Interviewer: What is the target?

Designer: A Nif11 domain-containing protein, possibly just one domain of it. The binder is a nanobody, numbered sequentially along its chain. Every effect here is a computed judgement of a predicted structure, and none has been confirmed by experiment.

Interviewer: The target sequence is: MSIIFVPPLITLLLSRESEKGSPLTEEEVNSIRDDAIAIGLDSETALAMAESRGYRDIDPENCWAEWLAFKSDK

The starting nanobody is: QVQLQESGGGLVQAGGSLRLSCAASGSDFYILGAGWYRQAPGKQRELVAHSALFESPTYADSVKGRFTISRDNAKNTVYLQMNSLKPEDTAVYYCNAGIFEIGTDPYDYWGQGTQVTVSS

The predicted pose of the binder on its target:
């Protein structure tokens, strides 16, 4: 059983930062993750969805670190 | 609306190099993943190289060690450096990108294609 965010967590963070107009704090990033809608899927279906998307979403267990990595690569 | 514009194709001798560019233009968008595909006449389109968030690039076996995908986020441009070109690399090369625009769902975009011809 795998967890998939709908919509993808990366898109929620990007949208919320855009609405805020300044960088999200760690507390805000974690709050957005905690409030995000997630679906439990079997592993085969989750893999198929990831392949269809063509990218991996942020790992919720490392949300702040991966968000910072995304922001630094931008 | 986001548009992808490819450039850098052309005619080159075997053993030569080309650098393809795929420039994304538009307002307030993010590239989530990007790749290069190619299609030779009478063949199916095949993945050449793919780069996505949080992952190392992947390559088709036939191009590993010769081709390198990269991106310049400041220019919203994805590159394919093609070295040690062979006649069998002759194809139309297409850029593909998964793009997120604020207020929408992510969407896949394709470029128009650029011809690469490698002469022996």
């Amino acid at each position: 059983m795998s967890i998939i965010f709908v919509p993808p967590l990366i898109t929620l963070l990007l949208s919320r930062e855009s609405e805020k107009g300044s960088p999200l704090t760690e507390e805000e990033v974690n709050s957005i993750r905690d409030d995000a809608i997630a679906i439990g899927l079997d592993s085969e279906t989750a893999l198929a969805m990831a392949e269809s998307r063509g990218y991996r979403d942020i790992d919720p267990e490392n949300c702040w670190a991966e968000w910072l990595a995304f922001k630094s690569d931008k | 609306q986001v548009q992808l514009q490819e450039s850098g194709g052309g005619l080159v001798q075997a053993g030569g190099s080309l650098r393809l560019s795929c420039a994304a233009s538009g307002s307030d968008f993010y590239i989530l993943g990007a790749g290069w595909y190619r299609q030779a006449p009478g063949k199916q389109r095949e993945l050449v190289a793919h780069s996505a968030l949080f992952e190392s690039p992947t390559y088709a076996d036939s191009v590993k060690g010769r081709f390198t995908i990269s991106r310049d986020n400041a220019k919203n441009t994805v590159y394919l450096q093609m070295n040690s070109l062979k006649p069998e690399d002759t194809a139309v090369y297409y850029c593909n990108a998964g793009i997120f625009e604020i207020g929408t769902d992510p969407y896949d975009y394709w470029g128009q294609g650029t011809q690469v011809t490698v002469s022996s």

Where do they meet?

Designer: The target offers helical residues, including I10, T11, L14, S18, E66 and F70, beside a loop running from G54 to I58. The nanobody's CDR2 lies along that loop, while CDR1 and CDR3 reach L14 and its surroundings. The framework meets the target's D73 and K74.

Interviewer: The first step is L53I, in CDR2. What happens?

Designer: It is predicted to bind more tightly and becomes the running best. Leucine rests against the target's F70, whereas isoleucine also reaches I10 and Y55. Branching nearer the backbone probably fits this hydrophobic cluster better. Elsewhere, the binder's N73 gains a hydrogen bond to the backbone of target K74, and its Y30 loses touch with that lysine.

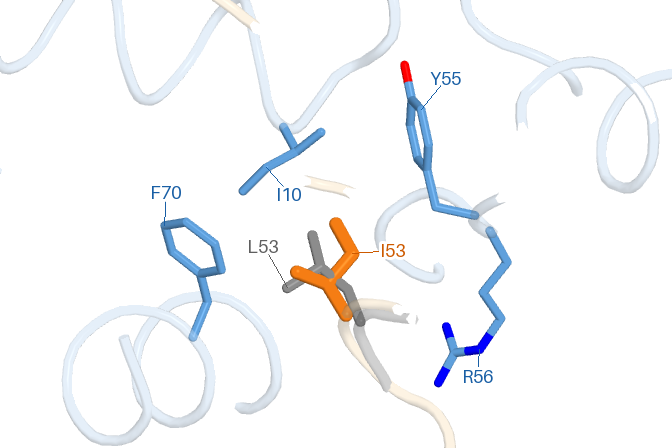
L53I beside target I10, Y55, R56 and F70, with the old side chain gray, the new one orange and target residues blue. These views use one predicted model apiece and draw its polar contacts as dashes; the text goes by what most predictions agree on, which may be fewer bonds.

Interviewer: What about Y30A/L32V in CDR1?

Designer: That scores far below the running best and is dropped. The binder's Y30 covers target L14, and its L32 meets target Y55. With both shortened, no reliable complex is predicted. Lost hydrophobic contact is a plausible cause, but I can't divide the blame between the swaps.

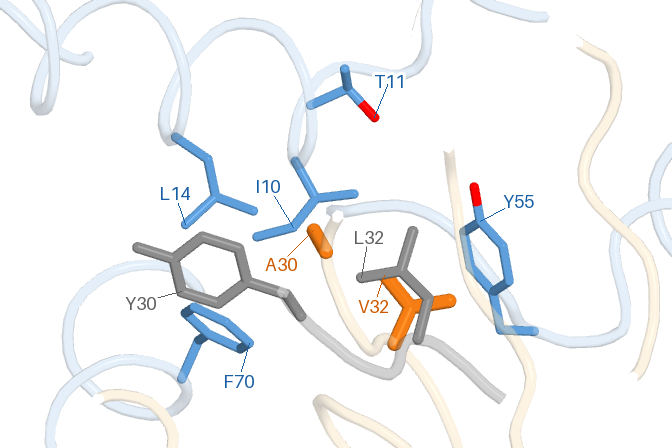
Y30A/L32V with target I10, T11, L14, Y55 and F70.

Interviewer: And D108M in CDR3?

Designer: It is predicted to be neutral, so aspartate stays. Aspartate only grazes the target's S52 and R53, and methionine brushes those and G54. The position seems too peripheral for this change in charge to matter.

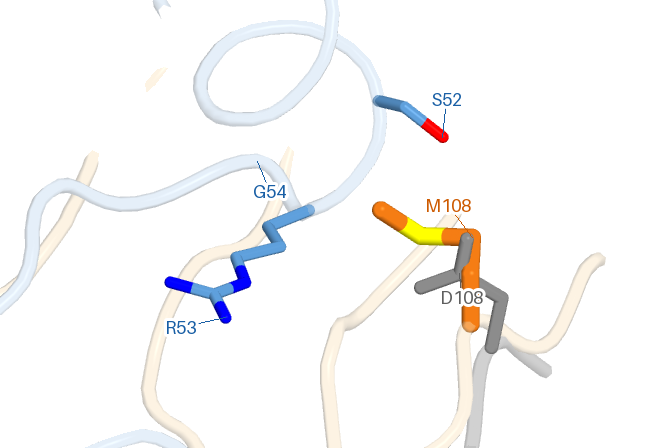
D108M near target S52, R53 and G54.

Interviewer: How does Y30H/E55L fare, spanning CDR1 and CDR2?

Designer: The pair is expected to help, and both swaps carry forward. Histidine keeps tyrosine's contact with target L14. The binder's E55 lies against target R56 without a salt bridge, and leucine keeps that contact while adding target Y55. A nonpolar side chain suits an aromatic ring and arginine's hydrocarbon stem, though neither swap can be credited alone.

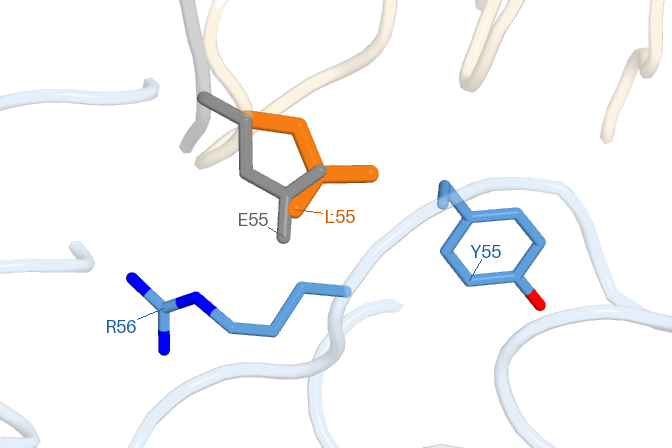
E55L beside target Y55 and R56.

Interviewer: Next is L32Q, in CDR1.

Designer: It is predicted to be severely damaging, and leucine stays. Leucine sits against the target's Y55, but with glutamine the binder has no dependable placement. A polar amide is probably a poor substitute on that aromatic surface.

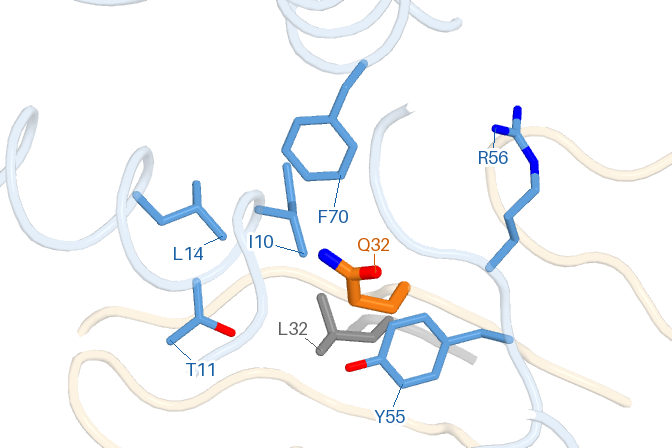
L32Q with target I10, T11, L14, Y55, R56 and F70.

Interviewer: What does A52I do in CDR2?

Designer: It is expected to hurt badly and isn't kept. Alanine touches target Y55, and isoleucine extends to G54 and R56 too. But the binder's I53 loses target I10 and Y55, and its F54 loses a backbone hydrogen bond to R56. The binder's L32 and P106 pick up contacts, apparently without compensating. I infer that the extra bulk pushes CDR2 out of position.

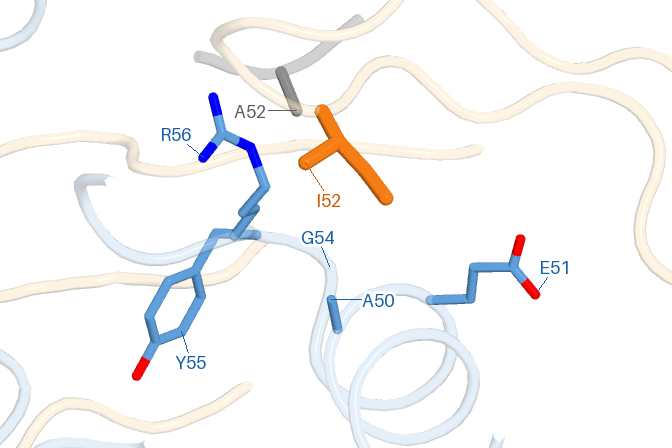
A52I with target A50, E51, G54, Y55 and R56.

Interviewer: And L32E?

Designer: This variant is predicted to bind much more weakly, so it is set aside. Leucine's contact with target Y55 gives way to an unresolved binding arrangement. As with glutamine, burying a polar group there is probably costly, and this one carries a charge.

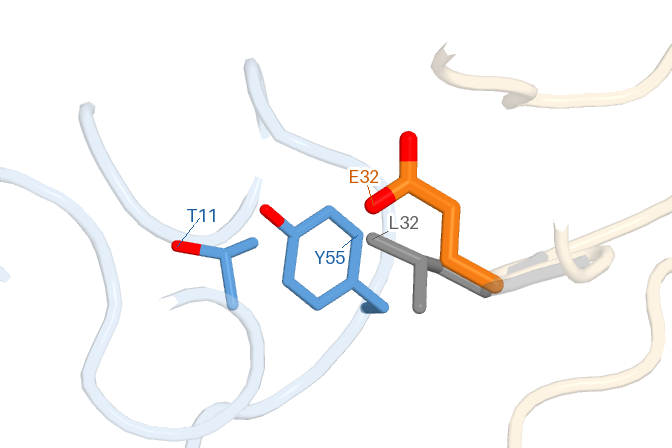
L32E laid onto the earlier design's pose, with target T11 and Y55.

Interviewer: What comes of G98T, in CDR3?

Designer: It scores above the running best and takes its place. Glycine has no side chain and makes no lasting contact, while threonine reaches target Y55. It likely fills a gap beside that ring and may also steady the loop.

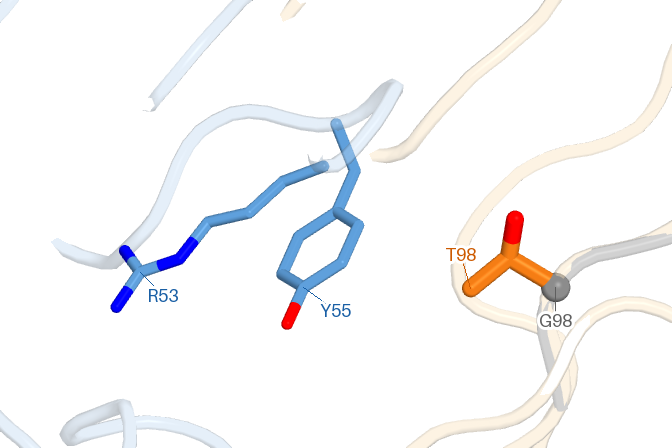
G98T beside target R53 and Y55.

Interviewer: How about I102P, further along CDR3?

Designer: It is predicted to be tolerated, with no gain, so isoleucine remains. Isoleucine touches the target's L14 and S18, and proline keeps only S18. The binder's D28 gains a hydrogen bond to that serine, which may offset the loss.

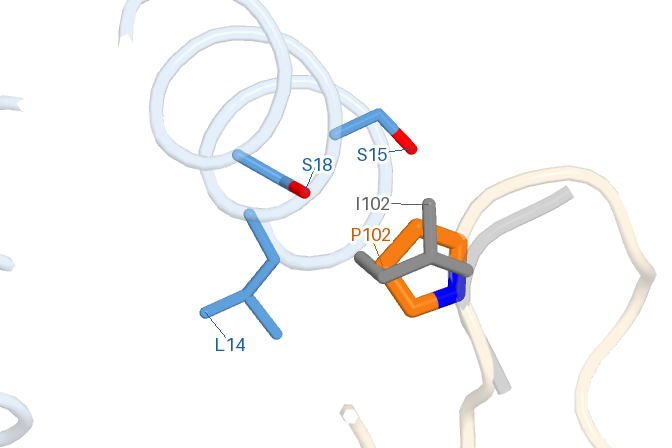
I102P with target L14, S15 and S18.

Interviewer: What if the earlier pair is reversed, with H30Y/L55E?

Designer: That is predicted to bind more weakly, so H30 and L55 stay. Either ring at position 30 meets target L14. Glutamate retains target R56 but gives up Y55, and the binder's H50 no longer nestles against target G54. This supports the pair's value with T98 present, still without separating the swaps.

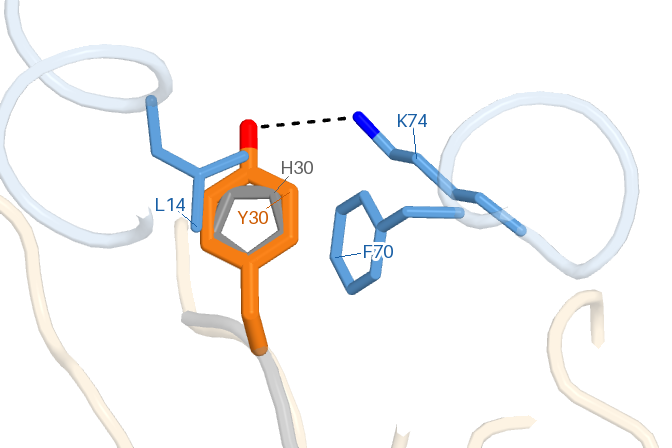
H30Y with target L14, F70 and K74.

Interviewer: The next step is A52V/F54T, both in CDR2.

Designer: It is predicted to be strongly deleterious and is discarded. Valine still touches target Y55. The binder's F54, however, spans target R56, D57, I58, E66 and F70, whereas threonine merely skims E66 and A69 and lacks the backbone bond to R56. The binder's I53 and L55 also lose contacts, while L32 and P106 gain some. Losing the ring and crowding position 52 could both contribute.

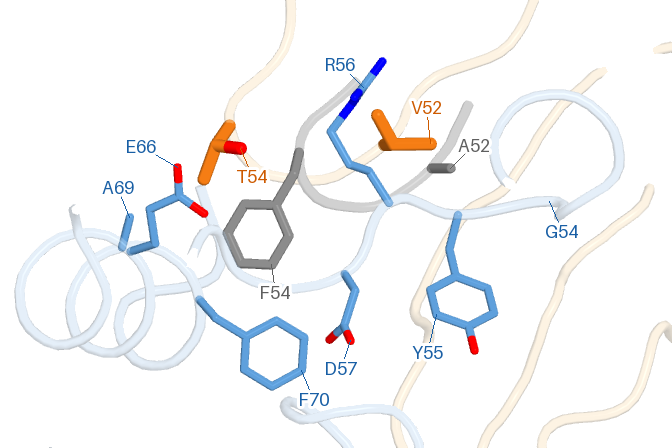
A52V/F54T with target G54, Y55, R56, D57, E66, A69 and F70.

Interviewer: What is the prediction for L55P?

Designer: It scores far below the running best, which stands. Leucine lies against the target's Y55 and R56, and proline holds neither. The binder's F54 loses its backbone bond, and I53 leaves target I10 and Y55, though L32 now reaches I10. Proline's constrained backbone probably distorts this stretch of CDR2.

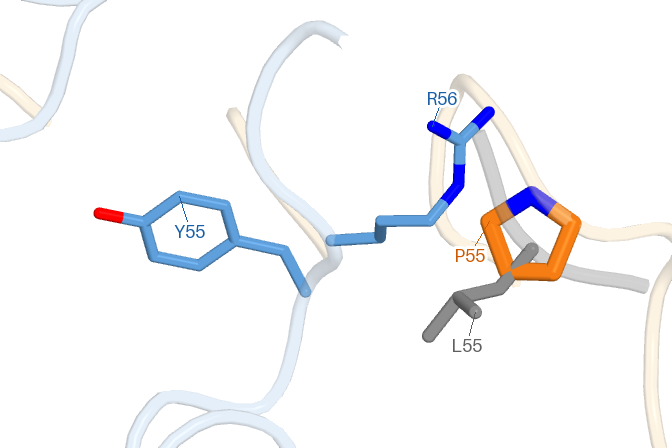
L55P beside target Y55 and R56.

Interviewer: And F54R?

Designer: It is expected to hurt greatly, so phenylalanine stays. Arginine forms a salt bridge with target E66 and hydrogen bonds to the backbone of R56 and D57. But it gives up I58 and F70 and puts positive charge close to R56. The binder's I53 and L55 also lose target Y55. The polar gains apparently can't replace the ring's hydrophobic fit.

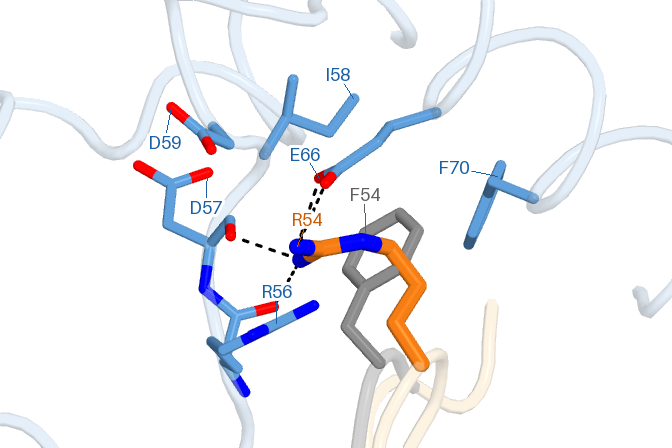
F54R with target R56, D57, I58, D59, E66 and F70.

Interviewer: Back in CDR3, what about I102V?

Designer: It scores about level with the running best and isn't adopted. Valine touches target S15 in place of L14 and S18, and the binder's H50 loses its hydrogen bond to the backbone of target G54. The contacts don't explain why this costs so little, but the proline result also suggests a forgiving position.

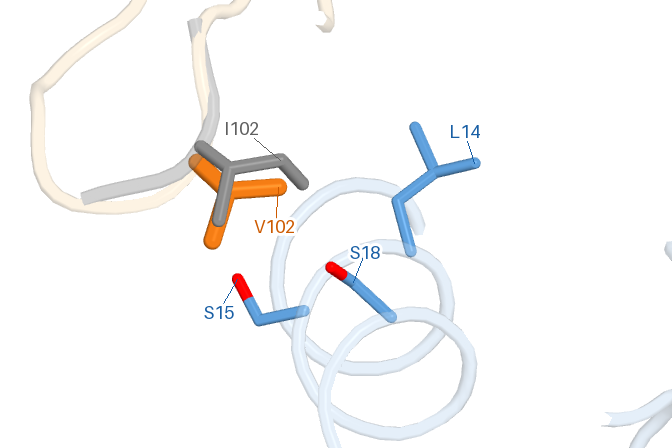
I102V with target L14, S15 and S18.

Interviewer: How does F54G do?

Designer: It is predicted to bind far more weakly and is left behind. The backbone bond to target R56 survives, but the ring's contacts vanish, and the binder's I53 again loses target I10 and Y55. That bond alone seems insufficient to seat CDR2.

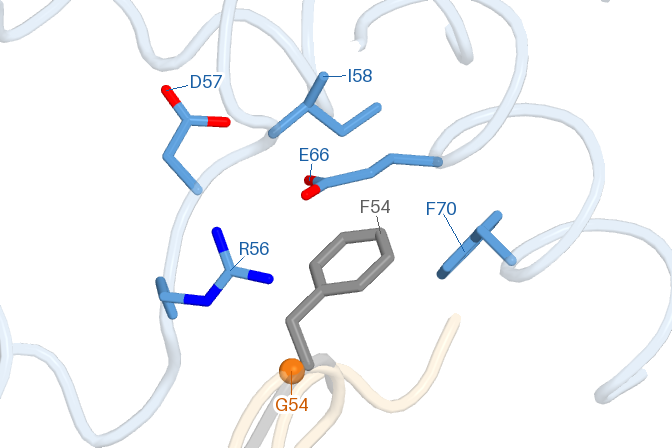
F54G with target R56, D57, I58, E66 and F70.

Interviewer: And the combination L32E/F54G?

Designer: It too is predicted to be highly damaging, and the running best is unchanged. Leucine on target Y55 and the ring across target I58 and F70 are both removed, and no trustworthy pose emerges. That agrees with each swap's separate result.

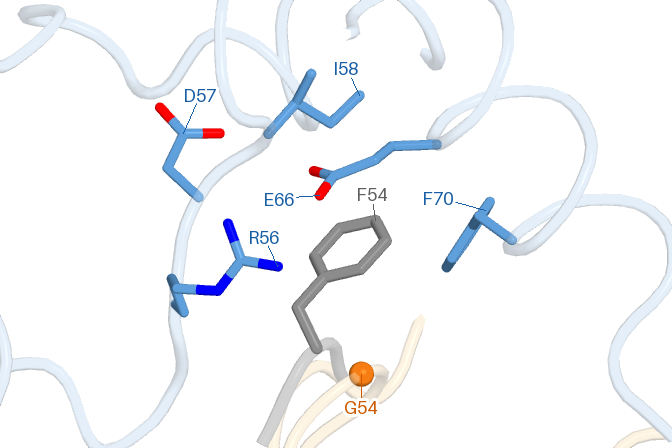
F54G in the double variant, laid onto the earlier design's pose, with target R56, D57, I58, E66 and F70.

Interviewer: What does P106S do in CDR3?

Designer: It is predicted to be neutral, so proline is retained. Proline rests on target T11, while serine makes only glancing contact with T11 and Y55. The proline's contact seems to contribute little.

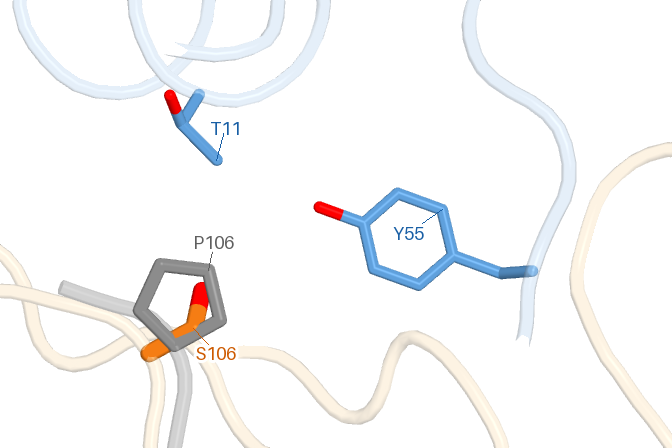
P106S near target T11 and Y55.

Interviewer: Which design comes out best overall?

Designer: The one carrying Y30H/L53I/E55L/G98T. It scores far above the start, and its interface is predicted with confidence. That interface also includes a backbone hydrogen bond from the binder's I53 to target R56, and a salt bridge between framework R71 and target D73.

Its sequence is: QVQLQESGGGLVQAGGSLRLSCAASGSDFHILGAGWYRQAPGKQRELVAHSAIFLSPTYADSVKGRFTISRDNAKNTVYLQMNSLKPEDTAVYYCNATIFEIGTDPYDYWGQGTQVTVSS

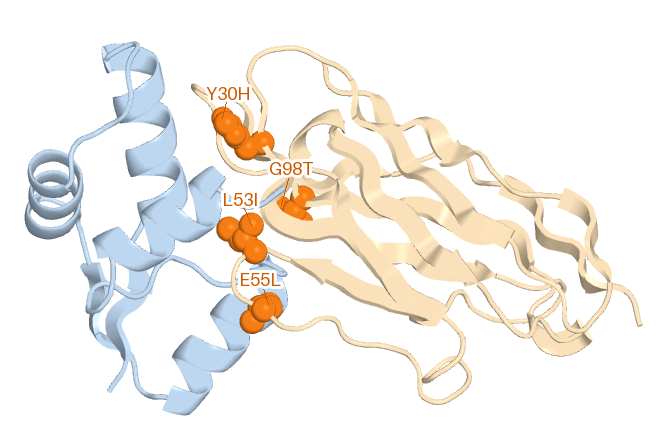
The final complex, with the target pale blue, the binder pale orange and the side chains that differ from the start as orange spheres.

Interviewer: So what does this target want from a binder?

Designer: The predictions favor close, largely hydrophobic contact around the target's Y55, supplied by the binder's L32, A52, I53, L55 and T98. That means leucine at 32, a small residue at 52, a branched hydrophobe at 53 that also reaches target I10 and F70, and threonine over glycine at 98. H30 and L55 are favored as a pair. At 54 they favor phenylalanine, covering target I58 and F70 while its backbone bonds to R56.

They disfavor polar or charged residues at 32, bulk at 52, proline at 55, and trading away the ring at 54, even for a salt bridge. Binder positions 102, 106 and 108 accept the swaps tried but gain nothing from them.